A binder for this site on TniQ, a protein from Spiribacter, has to satisfy two kinds of chemistry at once. One part of the surface is helical and largely nonpolar, offering tryptophan, methionine, proline and leucine side chains. Beside it, acidic and basic residues lie close together, so a charge that attracts one neighbor may repel the next.

The target sequence is: MDSTTAERRYRAFLAAAQLRFPWQFRTRGQSDDQEGVQVDVPPGWYGVLERLFHDVEAVMPAAEREGFRWRRLCARHAMLEVAFDGLRDPVSPRVVEARERAAVTCDVCGHPGARREVAGRYAVSCTRHFIQRLLQCHPEGESGARLWWGTPQPVLGGRSPAAYMEADPPTETLIEQALRLAMPPVPRLDAPNRERLQAAWPVLDEALGERLRSLRVAAFDPRSGRGGTLIAMLAGDADPSAQAAAVTRLARNGFSDLRLRLVGQSDLASPAAAADPWACMLALEASIDIPRATPDQSVLVR

The starting design, a 71-residue minibinder, is: MLREIFEFMLERRKKEGNVENLEPALIIFKNLIEAAEKFKFEGLTLEEQKKIFKEQYKKFVKAYEELKKKQ

In silico complex, binder last:
Amino acid sequence: MDSTTAERRYRAFLAAAQLRFPWQFRTRGQSDDQEGVQVDVPPGWYGVLERLFHDVEAVMPAAEREGFRWRRLCARHAMLEVAFDGLRDPVSPRVVEARERAAVTCDVCGHPGARREVAGRYAVSCTRHFIQRLLQCHPEGESGARLWWGTPQPVLGGRSPAAYMEADPPTETLIEQALRLAMPPVPRLDAPNRERLQAAWPVLDEALGERLRSLRVAAFDPRSGRGGTLIAMLAGDADPSAQAAAVTRLARNGFSDLRLRLVGQSDLASPAAAADPWACMLALEASIDIPRATPDQSVLVR
Amino acid sequence: MLREIFEFMLERRKKEGNVENLEPALIIFKNLIEAAEKFKFEGLTLEEQKKIFKEQYKKFVKAYEELKKKQ
Repeated sequence: MDSTTAERRYRAFLAAAQLRFPWQFRTRGQSDDQEGVQVDVPPGWYGVLERLFHDVEAVMPAAEREGFRWRRLCARHAMLEVAFDGLRDPVSPRVVEARERAAVTCDVCGHPGARREVAGRYAVSCTRHFIQRLLQCHPEGESGARLWWGTPQPVLGGRSPAAYMEADPPTETLIEQALRLAMPPVPRLDAPNRERLQAAWPVLDEALGERLRSLRVAAFDPRSGRGGTLIAMLAGDADPSAQAAAVTRLARNGFSDLRLRLVGQSDLASPAAAADPWACMLALEASIDIPRATPDQSVLVR
Repeated sequence: MLREIFEFMLERRKKEGNVENLEPALIIFKNLIEAAEKFKFEGLTLEEQKKIFKEQYKKFVKAYEELKKKQ
């Protein structure tokens, strides 16, 4: 929700509350500690506050209304904080009830929720809005989050996260997947890792010749800069003797930490690949391109 | 949603700039079209799904041809 729409909702809420419960929002004097009420709660809690105002209206004796006003109605660490002037005894139990309601009310939409933490910040969230908060931490931004949300996942029985949520979601599984997939595979290598892995090209060119079409790495650990599987795409068929020779050459040239998989056109058309072509597509998306080095162009393209 | 997923995948292949990276994607995409009945995406009929697969395959082929011309 953009800031203009949120501000309009806030003003509408406050105006309606002041119209319905005018004696609760009385302004006093002109000193600094006599400012108007401070209302700073998320929109999903507007209903909690409205219920509180109604409850106070019902229990406050008419004679005591003159001395009452709200000073502060704020969300803090996923808790409703309330400060007020006036008669305490009939109001304090209603404040406790409102606090208890807020603790189980999603602060975005007002549906049932729980107090949950994302990145050191607490909020009361329903499952849907908790997952949205996790996805907002996604390193690929909104585009990566939308891709994950709509993409079928093997760990979800072939359903997308969106479909899984709509059907009958076991929330822990989807939350775990959201946390894991908030950090999708990096589509590009940083400069040191790219330079090292690019040096595998001449080694594999010598072993595999003109049939070597492209090179990718899967399951690469960018923090260590080592490990993973090189995927060498070949025109034609992969040959076991070519694989053994290429593995030997990689090991002799400082790449013994890498596994090698040769993939020919026949492998992509094989019965195994054709049985689950979506998994093959996702595996391609999970791997990282290792472009050939070009002396002057690499500076401009990278 | 399905169109957007394929468009995202195609843009990644185009940003890589290597025409050979599209070759395996094209082969896998043909397998997807041939197996379209096995993959159910929410909010789509089978016919809508098949139409999107064929549509997006044509976009991948076009991108391959354009990159090949530049190389």

All structures and outcomes here come from computational prediction, and none has been measured in an assay.

At the outset, the binder's first helix sets Phe6 and Met9 against the target's Trp278, while Arg12, Arg13 and Glu16 face its charged residues. The second helix lays Ile27, Ile28, Phe29 and Leu32 across the nonpolar patch, and the following loop adds Phe39 and Phe41. Throughout, residues numbered up to 71 belong to the binder and all higher numbers to the target. Each variant is built on and compared with the working design, the strongest one predicted up to that point.

N31V is expected to weaken binding. Asn31, in the second helix, hydrogen-bonds to the backbone of the target's Leu268 and rests against Ala274 and Pro277. Valine keeps the latter contacts and adds Ala269, but its side chain cannot form a hydrogen bond. The extra nonpolar contact apparently does not repay that loss, and Asn31 stays.

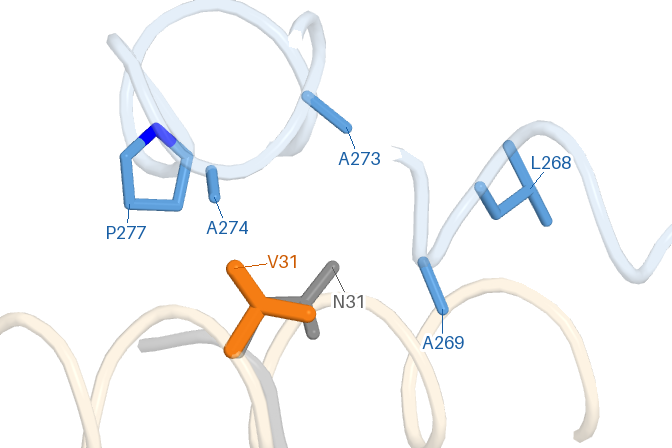
N31V near the target's Leu268, Ala269, Ala274 and Pro277, with the old side chain in gray, the new one in orange and target residues in blue. In every panel, a dashed line is a polar contact in that particular model; the discussion ignores those that don't recur across predictions.

When E20F+L67F is applied, predicted binding weakens sharply. Glu20, in the second helix, forms a salt bridge with the target's Arg213, which phenylalanine cannot do. Leu67, in the third helix, has no consistent contact with the target. The lost charge pair is a plausible cause, but the variant yields no reliable bound structure to inspect, and it is dropped.

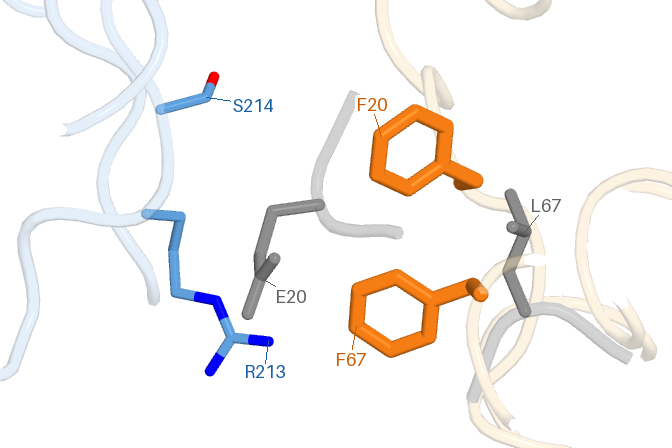
E20F+L67F, overlaid on the earlier design's pose, near the target's Arg213 and Ser214.

What F8Y+L32D+F41Y does to predicted binding is weaken it greatly. Phe8, in the first helix, makes no lasting contact, whereas Leu32 lies against the target's Pro277 and Trp278, and Phe41 against Pro152 and Trp278. Placing aspartate among nonpolar rings would cost it its surrounding water, which makes L32D the natural suspect. With no dependable pose, however, the two tyrosines cannot be cleared. None of the three is kept.

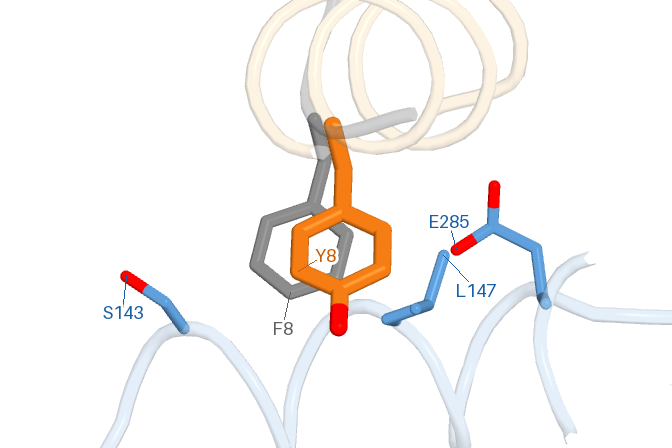
F8Y, overlaid on the earlier design's pose, beside the target's Ser143, Leu147 and Glu285.

R13Y+E42I is expected to weaken binding severely. Arg13 forms a salt bridge with the target's Glu285, though it also sits near the like-charged Arg216. Glu42, in the loop, only grazes Ala163. Tyrosine would remove attraction and repulsion together, and the attraction may matter more. The model cannot place this variant with confidence, so that remains a guess, and the working design stands.

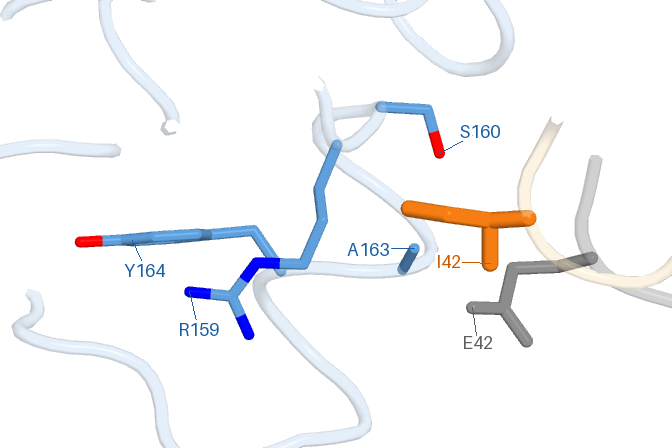
E42I, overlaid on the earlier design's pose, near the target's Arg159, Ala163 and Tyr164.

When E16W+A25W is applied, the modelled interaction becomes much weaker. Glu16 pairs with the target's Arg216 while lying close to the acidic Asp289. Ala25, in the second helix, just reaches Met281 and Leu284. One tryptophan removes a salt bridge and the other may crowd a spot that held only a methyl group. No trustworthy pose emerges to separate these possibilities, and both substitutions are discarded.

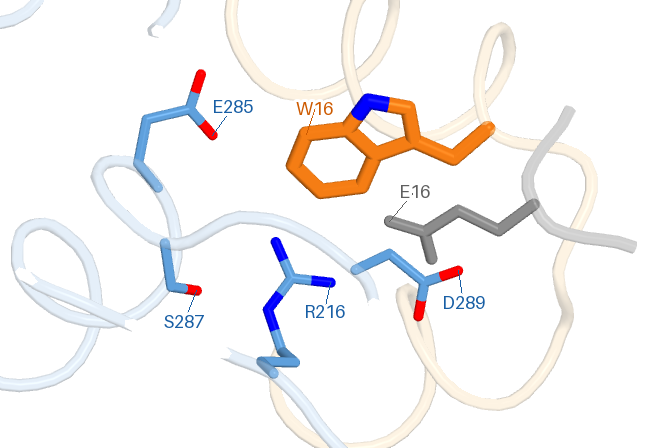
E16W among the target's Arg216, Glu285 and Asp289.

What F8I+I28L does to predicted binding is reduce it drastically, leaving no well-defined complex. Phe8 has no regular partner, but Ile28 nestles among the target's Leu268, Pro277, Cys280 and Met281. Leucine has the same composition as isoleucine and branches at a different carbon, which could matter in so enclosed a spot. Because position 8 changes too, that explanation is unproven. The pair is set aside.

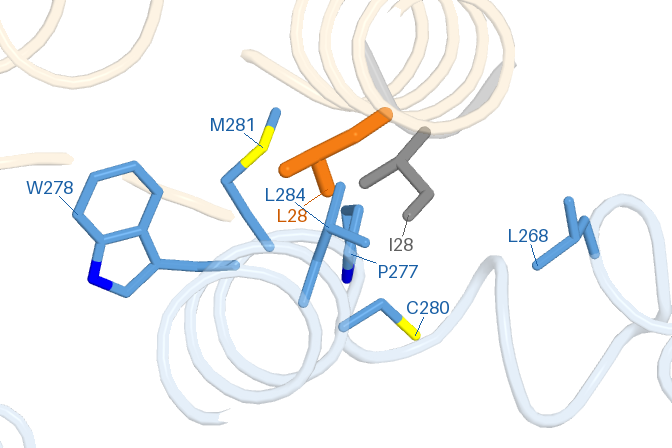
I28L, overlaid on the earlier design's pose, among the target's Leu268, Pro277, Cys280 and Met281.

A35N is expected to improve binding. Ala35 sits in the second helix at the rim of the interface, brushing the target's Pro277. Asparagine reaches a little farther and brushes Ala274 as well. A small polar side chain is reasonable at a rim, but these faint contacts do not really explain the gain. This variant becomes the working design.

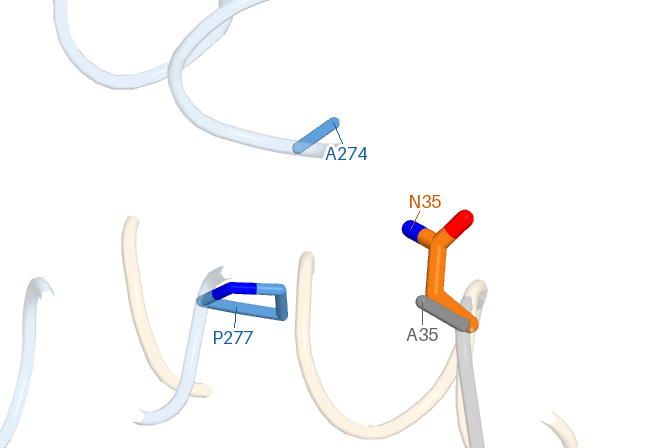
A35N beside the target's Ala274 and Pro277, with the old binder overlaid on the new pose.

When L32M is applied, predicted binding stays about the same. Methionine meets the target's Pro277 and Trp278 just as leucine does, although the binder's Phe39 loses its contact with Trp278. A flexible nonpolar side chain of similar size seems to be an adequate substitute here. With nothing gained, Leu32 is retained.

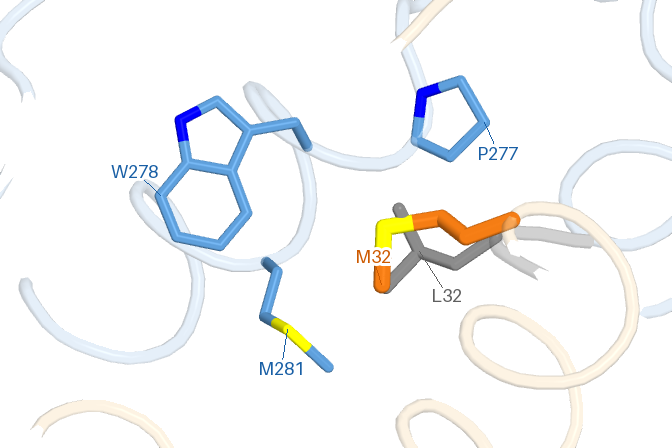
L32M against the target's Pro277, Trp278 and Met281, with the old binder overlaid on the new pose.

What E16R does to predicted binding is weaken it greatly. Arginine gives up the salt bridge to the target's Arg216 and forms one with Asp289 instead. The binder shifts: Pro24 and Ile28 gain contact with Leu284, but Asn21 loses its hydrogen bond to Asp289 and Asn31 leaves Ala274. Salt bridges are evidently not interchangeable, and the Glu16–Arg216 pair may help hold the binder in register. Glu16 stays.

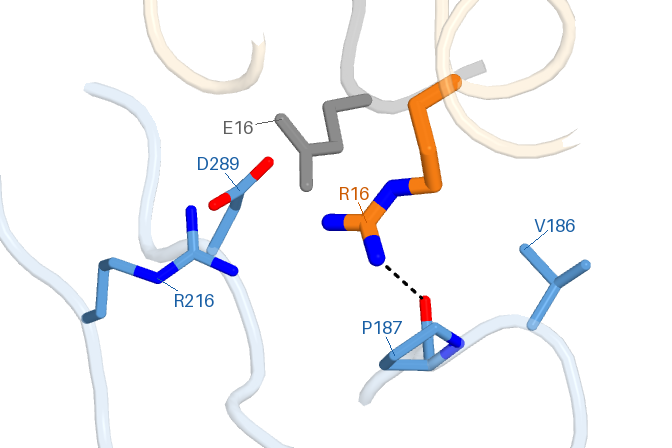
E16R near the target's Val186, Arg216 and Asp289.

F8V+E16K+E23N is expected to weaken binding substantially. In the working design, Phe8 skims the target's Glu285, Glu16 pairs with Arg216, and Glu23 in the second helix both pairs with Arg213 and hydrogen-bonds to Gln265. The variant removes both of these acidic groups and has no convincing bound pose. Its charge reversal at position 16 echoes E16R, though the other substitutions may contribute. It is not carried forward.

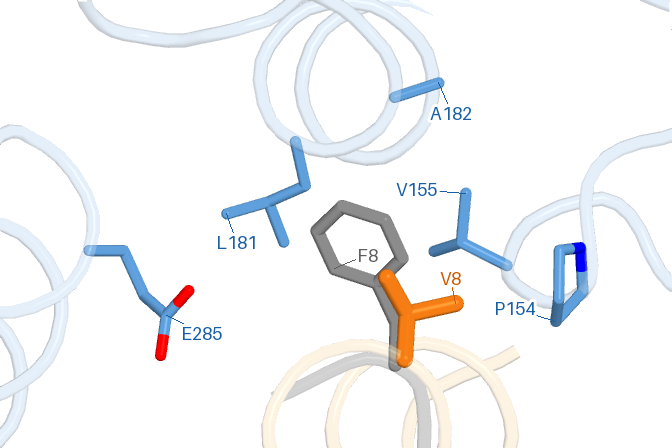
F8V, overlaid on the earlier design's pose, near the target's Pro154, Val155 and Glu285.

When I28V+N35W is applied, predicted binding falls steeply. Valine is a carbon shorter than Ile28 and may underfill the space among the target's Leu268, Pro277, Cys280 and Met281. Tryptophan puts a large ring where Asn35 lightly meets Ala274 and Pro277. Either could be responsible, since the complex is too uncertain to interpret, and neither is adopted.

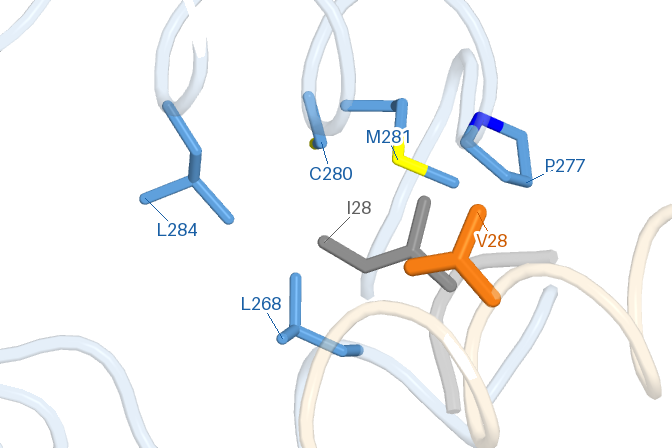
I28V among the target's Leu268, Pro277, Cys280 and Met281.

What E20D+P24A does to predicted binding is strengthen it. Asp20 still lies against the target's Arg213, and Ala24 against Met233, but the binder settles differently. Ile5 reaches Gly150, Arg13 reaches Leu284 and Asn21 gains a hydrogen bond to Ser214, while Glu23 loses its salt bridge to Arg213. A shorter acid, or the removal of a proline from the second helix, might permit this adjustment. The credit belongs to the pair, and both enter the working design.

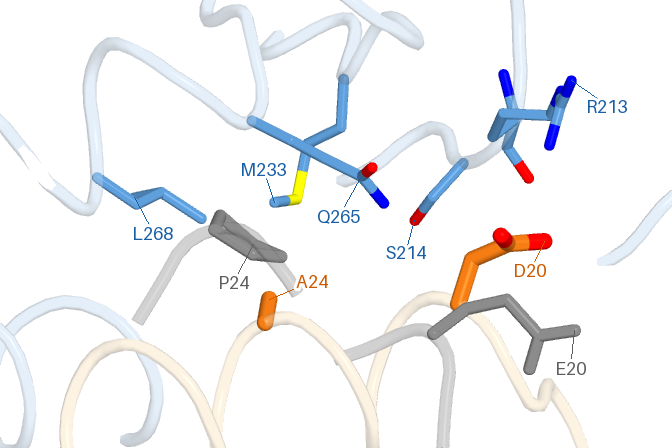
E20D+P24A near the target's Arg213, Ser214 and Met233.

L32Y is expected to weaken binding considerably. Leu32 contacts the target's Pro277 and Trp278, whereas tyrosine contacts Pro277 and Met281, and the binder moves. Ile5 leaves Gly150, Arg13 leaves Leu284, Glu23 loses its hydrogen bond to Gln265, and Arg12 comes near the like-charged Arg216. Since methionine is tolerated here, the rigid, hydroxyl-bearing ring probably fits poorly and displaces the rest of the interface. Leu32 remains.

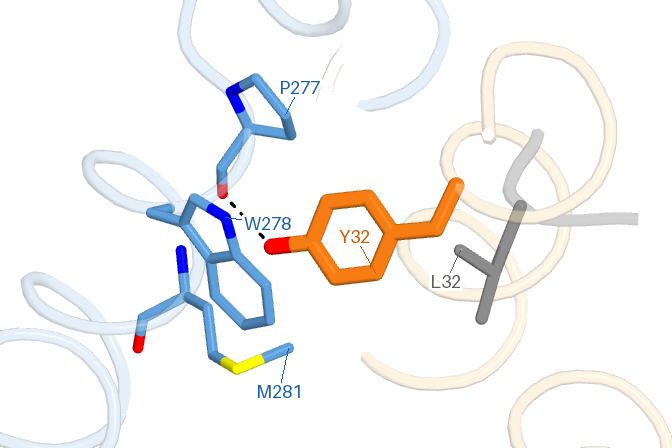
L32Y beside the target's Pro277, Trp278 and Met281.

When E7D+A25N+F39L is applied, predicted binding strengthens. Position 7, in the first helix, has no stable target contact before or after, and Asn25 grazes the target's Met281 and Leu284 as alanine did. Leu39 only skims Trp278, where phenylalanine lay against both it and Pro277, and Ile5 loses Gly150. These contacts do not account for the improvement, although they suggest the ring at position 39 is dispensable. All three substitutions join the working design.

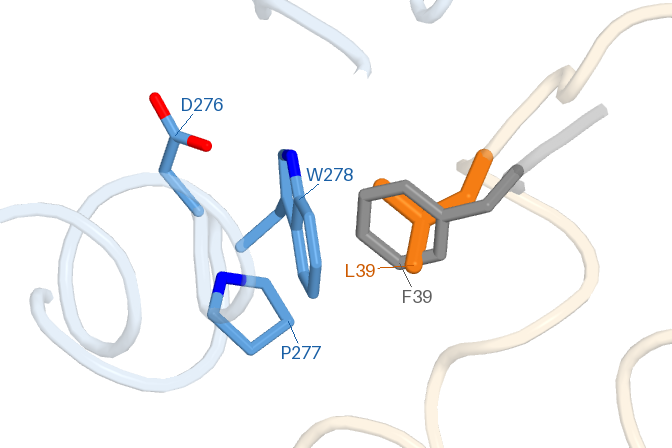
F39L near the target's Asp276, Pro277 and Trp278.

What N35L+F41L does to predicted binding is weaken it severely, with no credible pose remaining. Asn35 makes light contact with the target's Ala274 and Pro277, and Phe41 rests on Trp278. With position 39 already leucine, this variant removes the loop's other phenylalanine from that tryptophan, which may be costly. Making the rim nonpolar at position 35 could also contribute. The working design is unchanged.

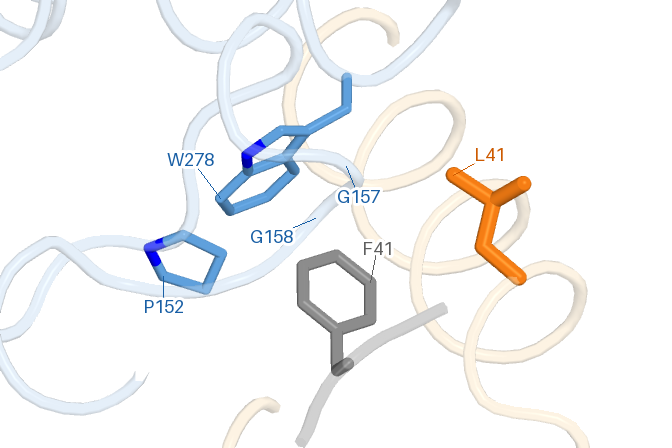
F41L, overlaid on the earlier design's pose, near the target's Pro152 and Trp278.

R13H+L32Y is expected to weaken binding greatly. Histidine is shorter than arginine and mostly neutral, so it is unlikely to preserve the salt bridge from Arg13 to the target's Glu285. Leu32 now touches Pro277, Trp278 and Met281. The variant cannot be placed reliably, and because L32Y alone was already damaging in the predictions, it says little about histidine. Both are rejected.

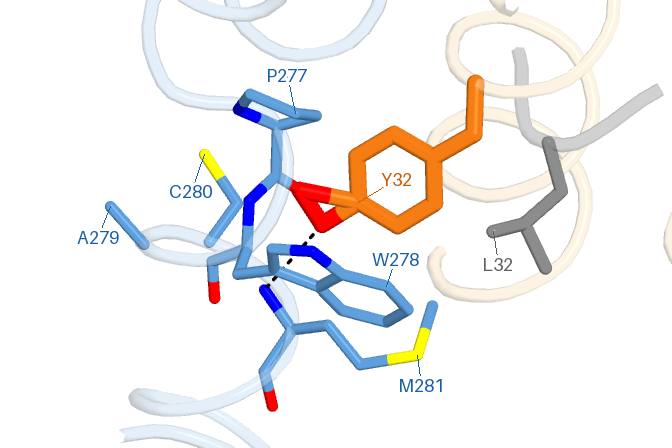
L32Y near the target's Pro277, Trp278, Cys280 and Met281.

When M1P+F8L is applied, predicted binding persists essentially unchanged. Met1, at the binder's tip, just grazes the target's Gly150, and proline makes no regular contact. Phe8 now lies against Leu147, and leucine keeps that contact, so an aromatic ring seems unnecessary there. The working design keeps Met1 and Phe8.

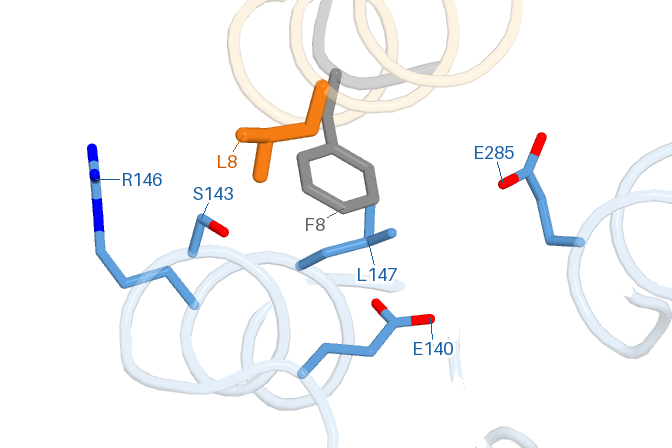
F8L near the target's Ser143, Arg146, Leu147 and Glu285.

The best design overall therefore carries E7D+E20D+P24A+A25N+A35N+F39L. It is predicted to bind far better than the starting design, and its interface is modelled with confidence.

Its sequence is: MLREIFDFMLERRKKEGNVDNLEANLIIFKNLIENAEKLKFEGLTLEEQKKIFKEQYKKFVKAYEELKKKQ

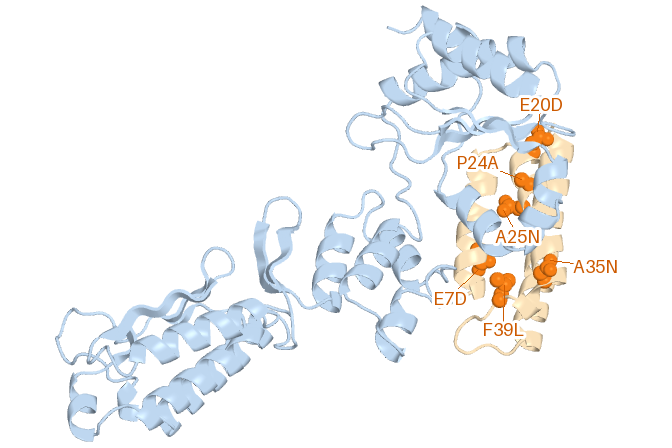
The final complex, with the target in pale blue, the binder in pale orange and the side chains that differ from the start as orange spheres.

For this target, the predictions favor a closely fitted nonpolar core. The binder's Phe6, Met9, Leu32 and Phe41 surround the target's Trp278, while Ile27, Ile28 and Phe29 cover the surface formed by Leu268, Cys280 and Met281. Position 32 suits leucine or methionine, and tyrosine should be avoided, as probably should a charge. Isoleucine at 28 and phenylalanine at 41 are the safer choices, though their replacements were tested only alongside other substitutions.

Around that core, the predictions favor specific polar partners: Asn31 for the backbone of the target's Leu268, Arg12 and Arg13 for Glu285, Glu16 for Arg216, Asp20 for Arg213, and Asn21 for Ser214 and Asp289. Single substitutions argue most directly against reversing the charge at 16 or trading the amide at 31 for a nonpolar group. At the margins, the favored designs carry modest side chains, with alanine at 24, asparagine at 25 and 35, and leucine at 39, while every variant that introduces a tryptophan fares much worse in the predictions.